Q: The target is a bacterial FCD domain-containing protein: MCIKTYNQLMQRQESFLRKHYLFEMLIFEIYNTLQSFSPSSLNTVELFSELSPFLKARISFIMHSQTDASDLFKTHEEIIKYVADLLADKIFSIHVKNGGYYYEQVEK

The starting binder is a nanobody, numbered sequentially along its chain: QVQLQESGGGLVQPGGSLRLSCAASGSVLIILINGWYRQAPGKQREQVATIKLFGKTRYADSVKGRFTISRDNAKNTVYLQMNSLKPEDTAVYYCNAIYLPPSFRVGESWGQGTQVTVSS

The two are predicted to dock like this:
């Protein structure tokens, strides 16, 4: 996937999550979860399980009821991965290793 | 962009109480104050209490039953009510926030800390 096509997909994925009022909530919930479990590592299955019941139910409903969801996310774990990868890219203290995500402060 | 102001620290006797406040300000559109952390001399910073967007809370084992975290969304403020304080609660207490500016960028902010000292 070239950089232009990759960026277009990421923008569509963000727009989809915003359309369904999920983007900001998932950013906040996944960030908060990684911090609260620091320095323990969580994979996407564990991160999904730690979401509030409202977010879990909303994701499940959207994945089963929206025809354009499968073009952007194959599973709800891919939604979690999208948000967790964004956090790892943007937050210096968030790291990814072997499909697990963790928060660890690194002294400068 | 985001400024976090901690307040409410001080010196108390064992068994006493303090209420910490963390207020957020800035030009960003969306801010979530995540919770409280503390760092005692010679130790690593540790989580004390967190509060999720929908109100679910989590506490360190050492403070469960004594500390209560709460949020006032209208004031962009998070509180930590600390009761039955012990000398081992002595630390600098920090609050933490994540924020979303108008773009799809995301940022993290830490407060400067407020000293809590529990001593006879």
């Amino acid at each position: 996937m070239c950089i232009k096509t990759y960026n277009q997909l990421m923008q569509r994925q963000e727009s989809f999550l915003r359309k369904h009022y999920l983007f900001e909530m998932l950013i906040f919930e996944i960030y908060n979860t990684l911090q609260s479990f620091s320095p323990s590592s969580l994979n996407t299955v564990e991160l999904f399980s730690e979401l509030s019941p409202f977010l879990k139910a909303r994701i499940s409903f959207i994945m089963h009821s929206q025809t354009d969801a499968s073009d952007l996310f194959k599973t709800h774990e891919e939604i979690i991965k999208y948000v967790a990868d964004l956090l790892a890219d943007k937050i210096f203290s968030i790291h990814v290793k072997n499909g697990g995500y963790y928060y660890e402060q690194v002294e400068k | 962009q985001v400024q976090l102001q901690e307040s409410g620290g001080g010196l108390v006797q064992p068994g006493g109480s303090l209420r910490l406040s963390c207020a957020a300000s800035g030009s960003v559109l969306i801010i979530l104050i995540n919770g409280w952390y503390r760092q005692a001399p010679g130790k690593q910073r540790e989580q004390v209490a967190t509060i999720k967007l929908f109100g679910k809370t989590r506490y360190a084992d050492s403070v469960k039953g004594r500390f209560t975290i709460s949020r006032d969304n209208a004031k962009n403020t998070v509180y930590l009510q600390m009761n039955s304080l012990k000398p081992e609660d002595t630390a600098v207490y920090y609050c933490n926030a994540i924020y979303l500016p108008p773009s799809f960028r995301v940022g993290e902010s830490w407060g400067q800390g407020t000293q809590v000292t529990v001593s006879s």

Where do they meet?

A: Mainly along a target helix bearing Glu24, Phe28, Tyr31, Asn32 and Gln35, with flanking patches around Leu55 and Ile91. All three CDR loops and some framework residues take part. The structures are computed models, and every outcome is a prediction from them.

Q: Binder Val106, in CDR3, rests against target Leu87, Lys90 and Ile91. How does Val106Pro fare in the predictions?

A: Better, and it is carried forward. Proline trades target Ile91 for Ile27 and Leu86, while binder Leu100 and Phe104 reach target Phe23. Its rigid ring may settle the loop against this largely nonpolar patch.

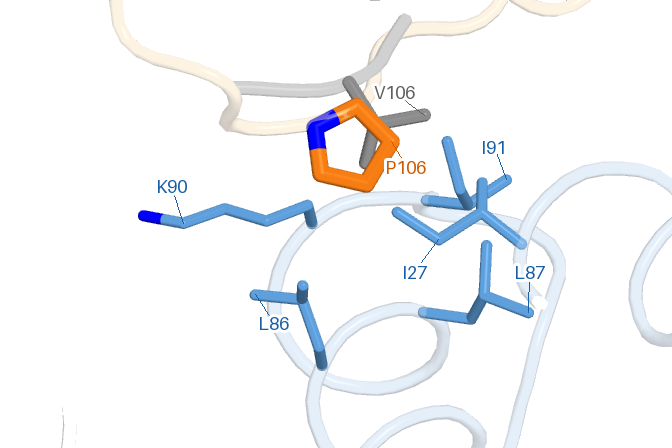
Val106Pro beside target Ile27, Leu86, Leu87, Lys90 and Ile91, with the old side chain gray, the new orange and target residues blue. Each close-up shows one of several predicted models, with close polar atoms joined by dashes; a bond that most other predictions lack is treated as absent in the text.

Q: Binder Asn34, in CDR1, touches target Tyr31 and Asn32. Is predicted binding diminished by Asn34Trp?

A: Yes, greatly. No reliable binding arrangement emerges, perhaps because tryptophan is too bulky this close to the helix.

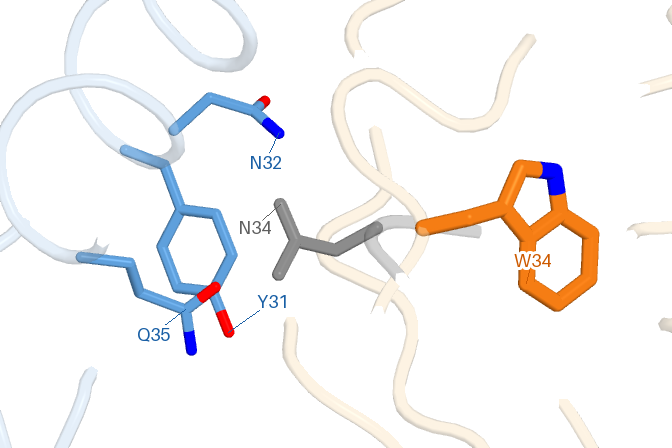
Asn34Trp overlaid on the earlier pose, near target Tyr31, Asn32 and Gln35.

Q: Binder Ile30, in CDR1, lies against target Glu24 and Phe28. Is the target expected to be bound less tightly after Ile30Ala?

A: Yes, much less, and the binder's placement becomes uncertain. Alanine probably offers too little nonpolar surface with its present neighbors.

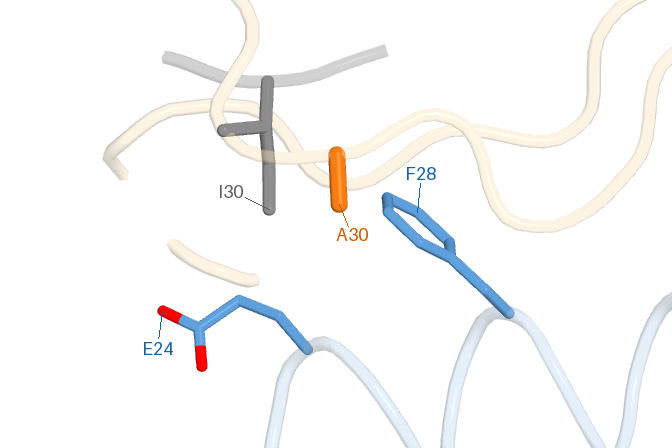
Ile30Ala overlaid on the earlier pose, beside target Glu24 and Phe28.

Q: Binder Ile30 and Pro106 contact the patches just described, and CDR3's Glu108 hydrogen-bonds to target Tyr31 and Tyr103. Is Ile30Val/Pro106Ile/Glu108Gln a stronger predicted binder than the best design so far?

A: No, far weaker, with no dependable pose. It shortens a side chain, removes the proline ring and neutralizes a charge all at once, so the cause cannot be singled out.

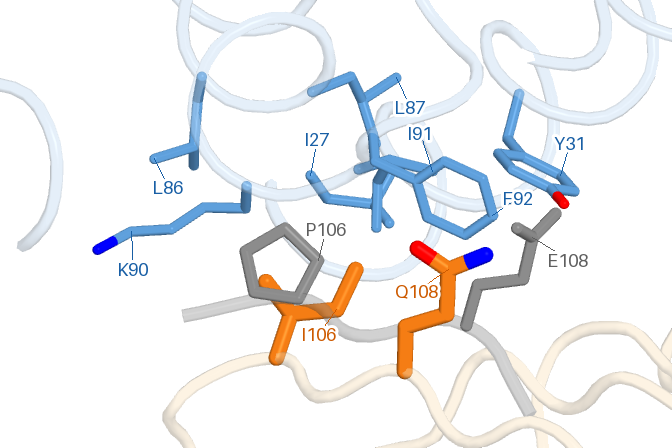
Glu108Gln and Pro106Ile near target Ile27, Tyr31, Leu87, Lys90 and Ile91.

Q: In CDR2, binder Phe54 nestles among target Met25, Ser52, Phe54 and Leu55, and Arg58 grazes target Ser36. CDR3's Ile98 meets target Ile27, Phe28 and Tyr31. How does Phe54Leu/Arg58His/Ile98Pro fare when modelled?

A: Much worse. Leu54 makes no lasting contact, Pro98 loses target Ile27, and His58 still only grazes target Ser36. Reduced hydrophobic packing is a plausible cause, though no replacement is isolated here.

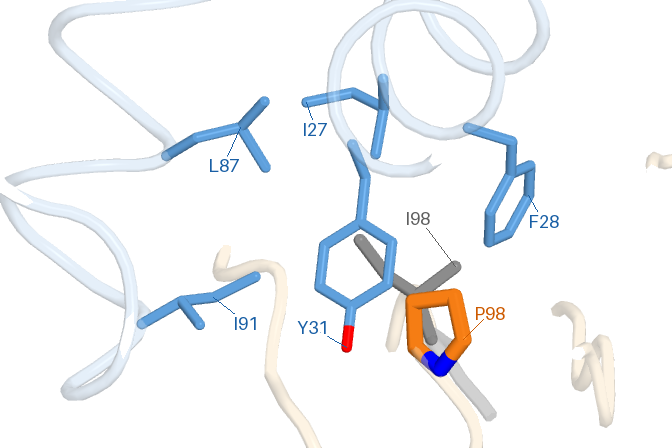
Ile98Pro near target Ile27, Phe28, Tyr31, Leu87 and Ile91.

Q: Besides its hydrogen bonds, binder Glu108 presses against target Tyr31, Ile91 and Tyr103. Does Glu108Phe diminish computed binding?

A: Yes, sharply, leaving no credible pose. Phenylalanine cannot accept hydrogen bonds from the tyrosine hydroxyls as a carboxylate does, and may also crowd them.

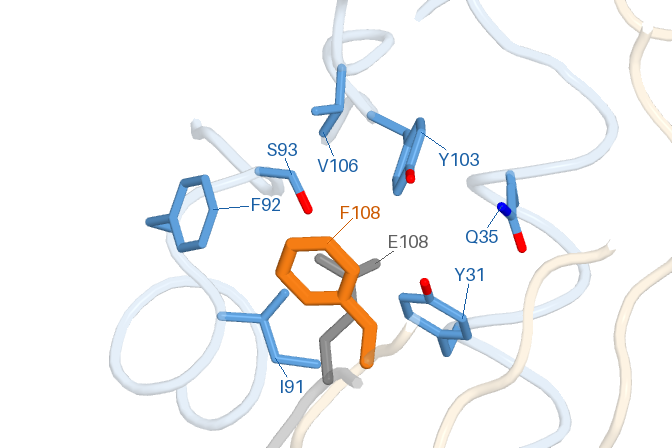
Glu108Phe among target Tyr31, Gln35, Ile91, Ser93 and Tyr103.

Q: Binder Phe54 occupies the patch around target Met25 and Leu55. Is the target predicted to be held less tightly after Phe54Asn?

A: Yes, far less, and the complex is poorly defined. A small polar amide probably cannot cover that greasy surface. Leucine's earlier loss of contact also suggests a need for a large ring.

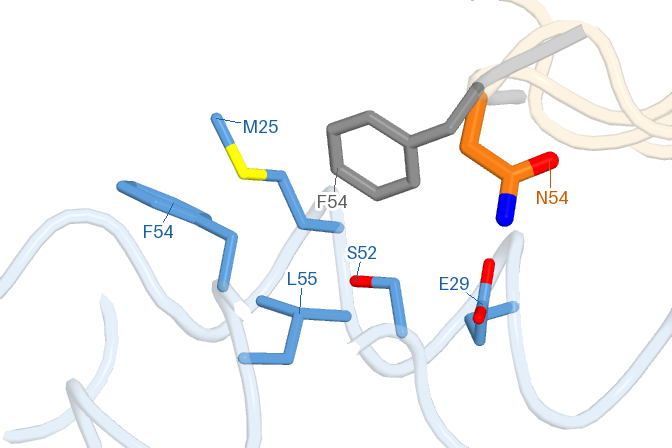
Phe54Asn overlaid on the earlier pose, near target Met25, Glu29, Ser52, Phe54 and Leu55.

Q: Binder Pro101, in CDR3, has no persistent contact with the target. Is Pro101Ala expected to bind more strongly than the best design so far?

A: Yes, more strongly, so it is kept. Alanine makes no lasting contact either, leaving the gain unexplained by the interface. The loop may benefit from a freer backbone.

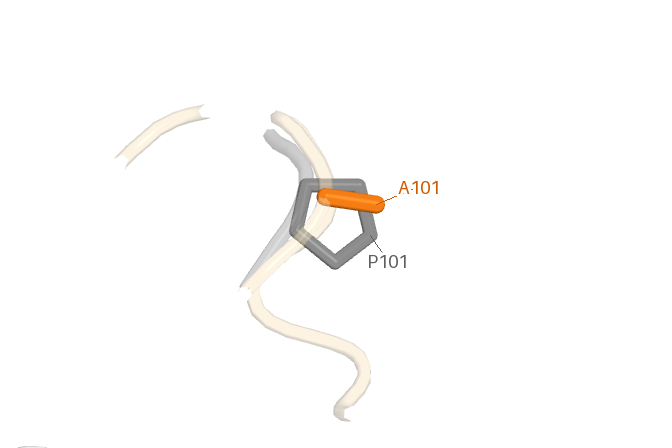
Pro101Ala, with no target residue close enough to draw.

Q: With Ala101 in place, binder Ile30 still meets target Glu24 and Phe28. How does Ile30Ala fare in this model?

A: Far worse, again without a trustworthy pose. The CDR3 replacement apparently does not make up for lost bulk in CDR1.

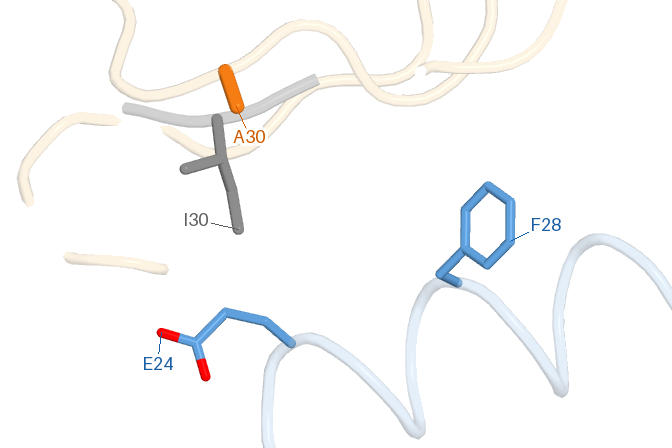
Ile30Ala beside target Glu24 and Phe28.

Q: Binder Leu53, in CDR2, leans on target Met25. Is predicted binding diminished by Leu53Phe?

A: Yes, heavily, and the binder has no clear placement. Both residues are hydrophobic, so the larger, flatter ring may simply fit badly.

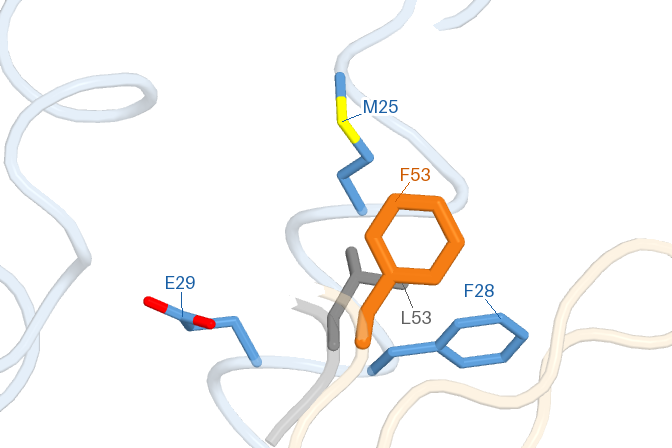
Leu53Phe overlaid on the earlier pose, near target Met25, Phe28 and Glu29.

Q: Binder Arg105, in CDR3, sits close to target Lys90, another positive charge. Will the modelled grip be looser after Arg105Tyr?

A: Yes, much looser, with no convincing pose. Removing a like charge would ordinarily help, so the contacts do not explain this.

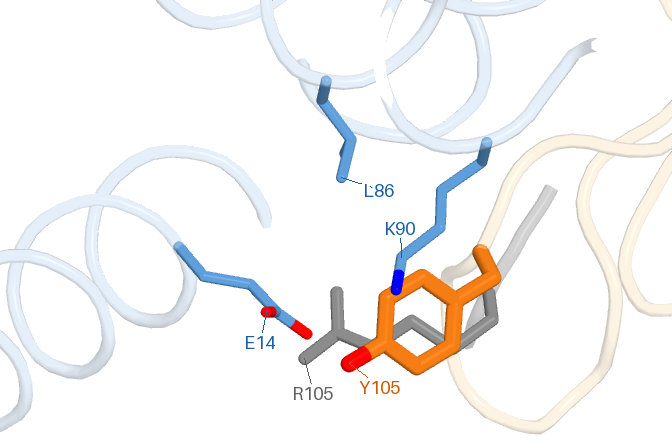
Arg105Tyr overlaid on the earlier pose, near target Glu14, Leu86 and Lys90.

Q: Binder Ile31, in CDR1, only brushes target Phe28. Is Ile31Val a stronger predicted binder than the best design so far?

A: Yes, stronger, and it is retained. Valine has no consistent target contact, but binder Leu53 now reaches target Phe28, while binder Leu100 loses target Ile27. Any benefit is probably indirect, through how the loops settle.

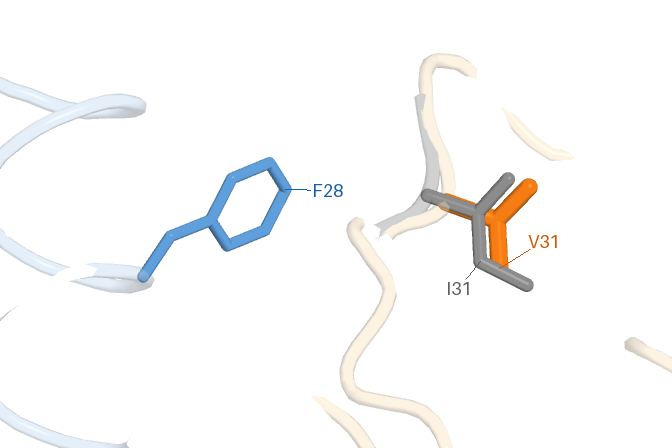
Ile31Val near target Phe28.

Q: Binder Ile98 spans target Ile27, Phe28 and Tyr31. How does Ile98Pro alone fare in the predictions?

A: Worse. Proline keeps target Phe28 and Tyr31 but misses Ile27, and binder Leu53 slips off target Phe28. Binder Asn34 gains hydrogen bonds, which apparently do not repay the lost packing.

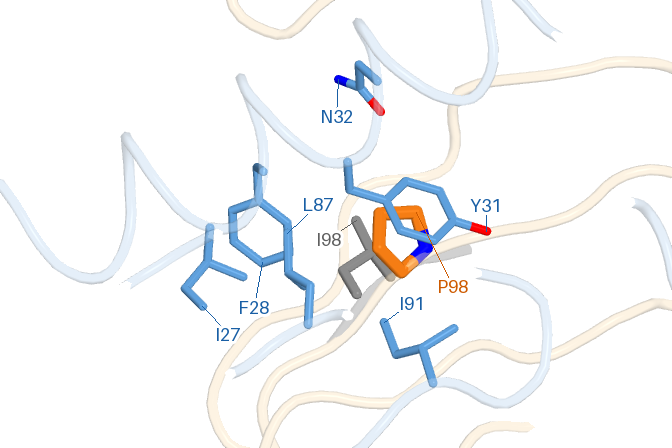
Ile98Pro near target Ile27, Phe28, Tyr31 and Asn32.

Q: Binder Glu108 now hydrogen-bonds to target Ser93 as well as Tyr31 and Tyr103. Is computed binding diminished by Glu108Ser?

A: Yes, greatly. Serine merely touches target Tyr31, and those hydrogen bonds disappear. Polarity alone seems insufficient without glutamate's reach and charge.

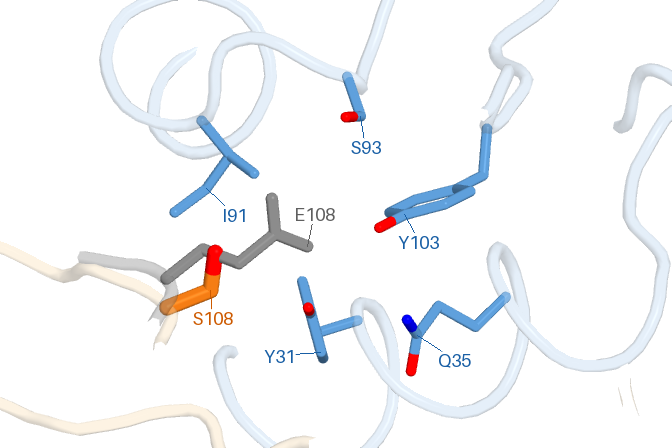
Glu108Ser near target Tyr31, Gln35, Ile91, Ser93 and Tyr103.

Q: Binder Asn34 rests on target Tyr31, while CDR3's Tyr99 and Gly107 skim target Phe28 and Ile91, respectively. Is the target expected to be bound less tightly after Asn34Ser/Tyr99Thr/Gly107Pro?

A: Yes, far less. Ser34 keeps target Tyr31 and hydrogen-bonds to Gln35, but Thr99 and Pro107 make no stable contact. Binder Leu100 and Phe104 both lose target Phe23, and Phe104 also loses Arg18. CDR3 may be reshaped, though blame cannot be assigned to one replacement.

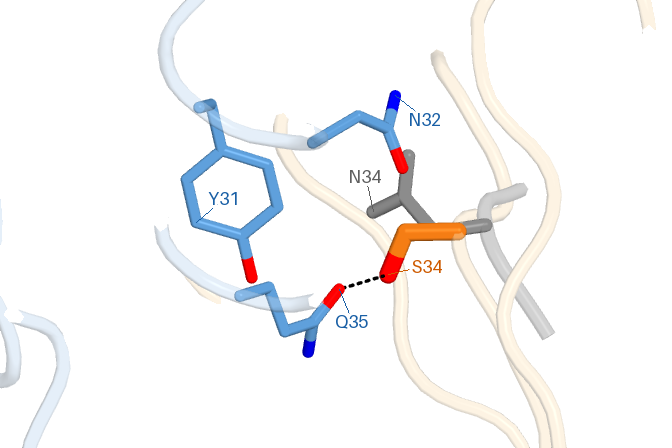
Asn34Ser beside target Tyr31, Asn32 and Gln35.

Q: Binder Ile30 and Leu32, in CDR1, both lie on target Phe28, while CDR2's Lys56 has no sustained contact. Is Ile30Ala/Leu32Trp/Lys56Gly a stronger predicted binder than the best design so far?

A: Yes, stronger, and all three are kept. Ala30 touches target Glu24 and Phe28, Trp32 covers Phe28, and Gly56 stays clear. Binder Asn34 gains a hydrogen bond to target Asn32, while binder Lys52 trades one to target Thr33 for one to Glu50's backbone. Tryptophan may supply the bulk that alanine alone lacked, but its contribution is not isolated.

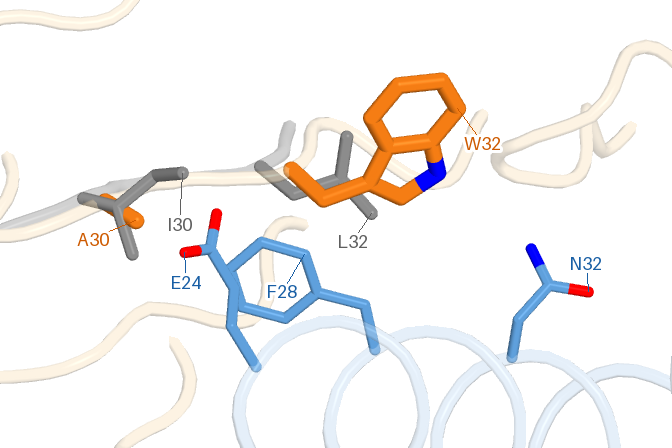
Ile30Ala and Leu32Trp beside target Glu24, Phe28 and Asn32.

Q: Which design is best overall?

A: The one carrying Ile30Ala/Ile31Val/Leu32Trp/Lys56Gly/Pro101Ala/Val106Pro, predicted to bind far better than the start, with a confidently modelled interface: QVQLQESGGGLVQPGGSLRLSCAASGSVLAVWINGWYRQAPGKQREQVATIKLFGGTRYADSVKGRFTISRDNAKNTVYLQMNSLKPEDTAVYYCNAIYLAPSFRPGESWGQGTQVTVSS

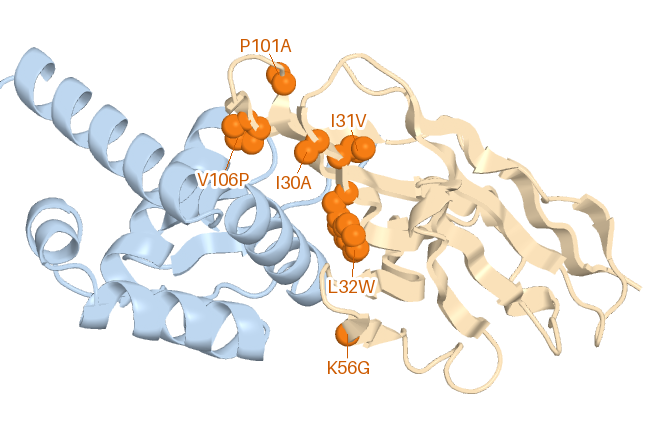
The final complex, with the target pale blue, the binder pale orange and side chains differing from the start as orange spheres.

Q: What does this target want from a binder?

A: The predictions favor well-fitted nonpolar cover around a polar center. Target Ile27, Phe28 and Tyr31 suit binder Ile98, with Trp32 also on Phe28. The patch around target Met25 and Leu55 suits leucine at binder position 53 and an aromatic ring at 54. In CDR3, Pro106 fits by target Leu86 and Leu87, while Leu100 and Phe104 cover target Phe23.

At the polar center, the models favor glutamate at binder position 108, reaching target Tyr31, Ser93 and Tyr103, and compact Asn34 beside target Asn32. Binder Tyr37 and Asn96 hydrogen-bond to target Gln35, though neither is varied.

The predictions disfavor bulky rings at binder positions 34, 53 and 108, tyrosine at 105, proline at 98, shortening 54 or 108, and alanine at 30 without accompanying replacements. They favor modest trimming at 31 and 101, where the side chains have little or no contact with the target.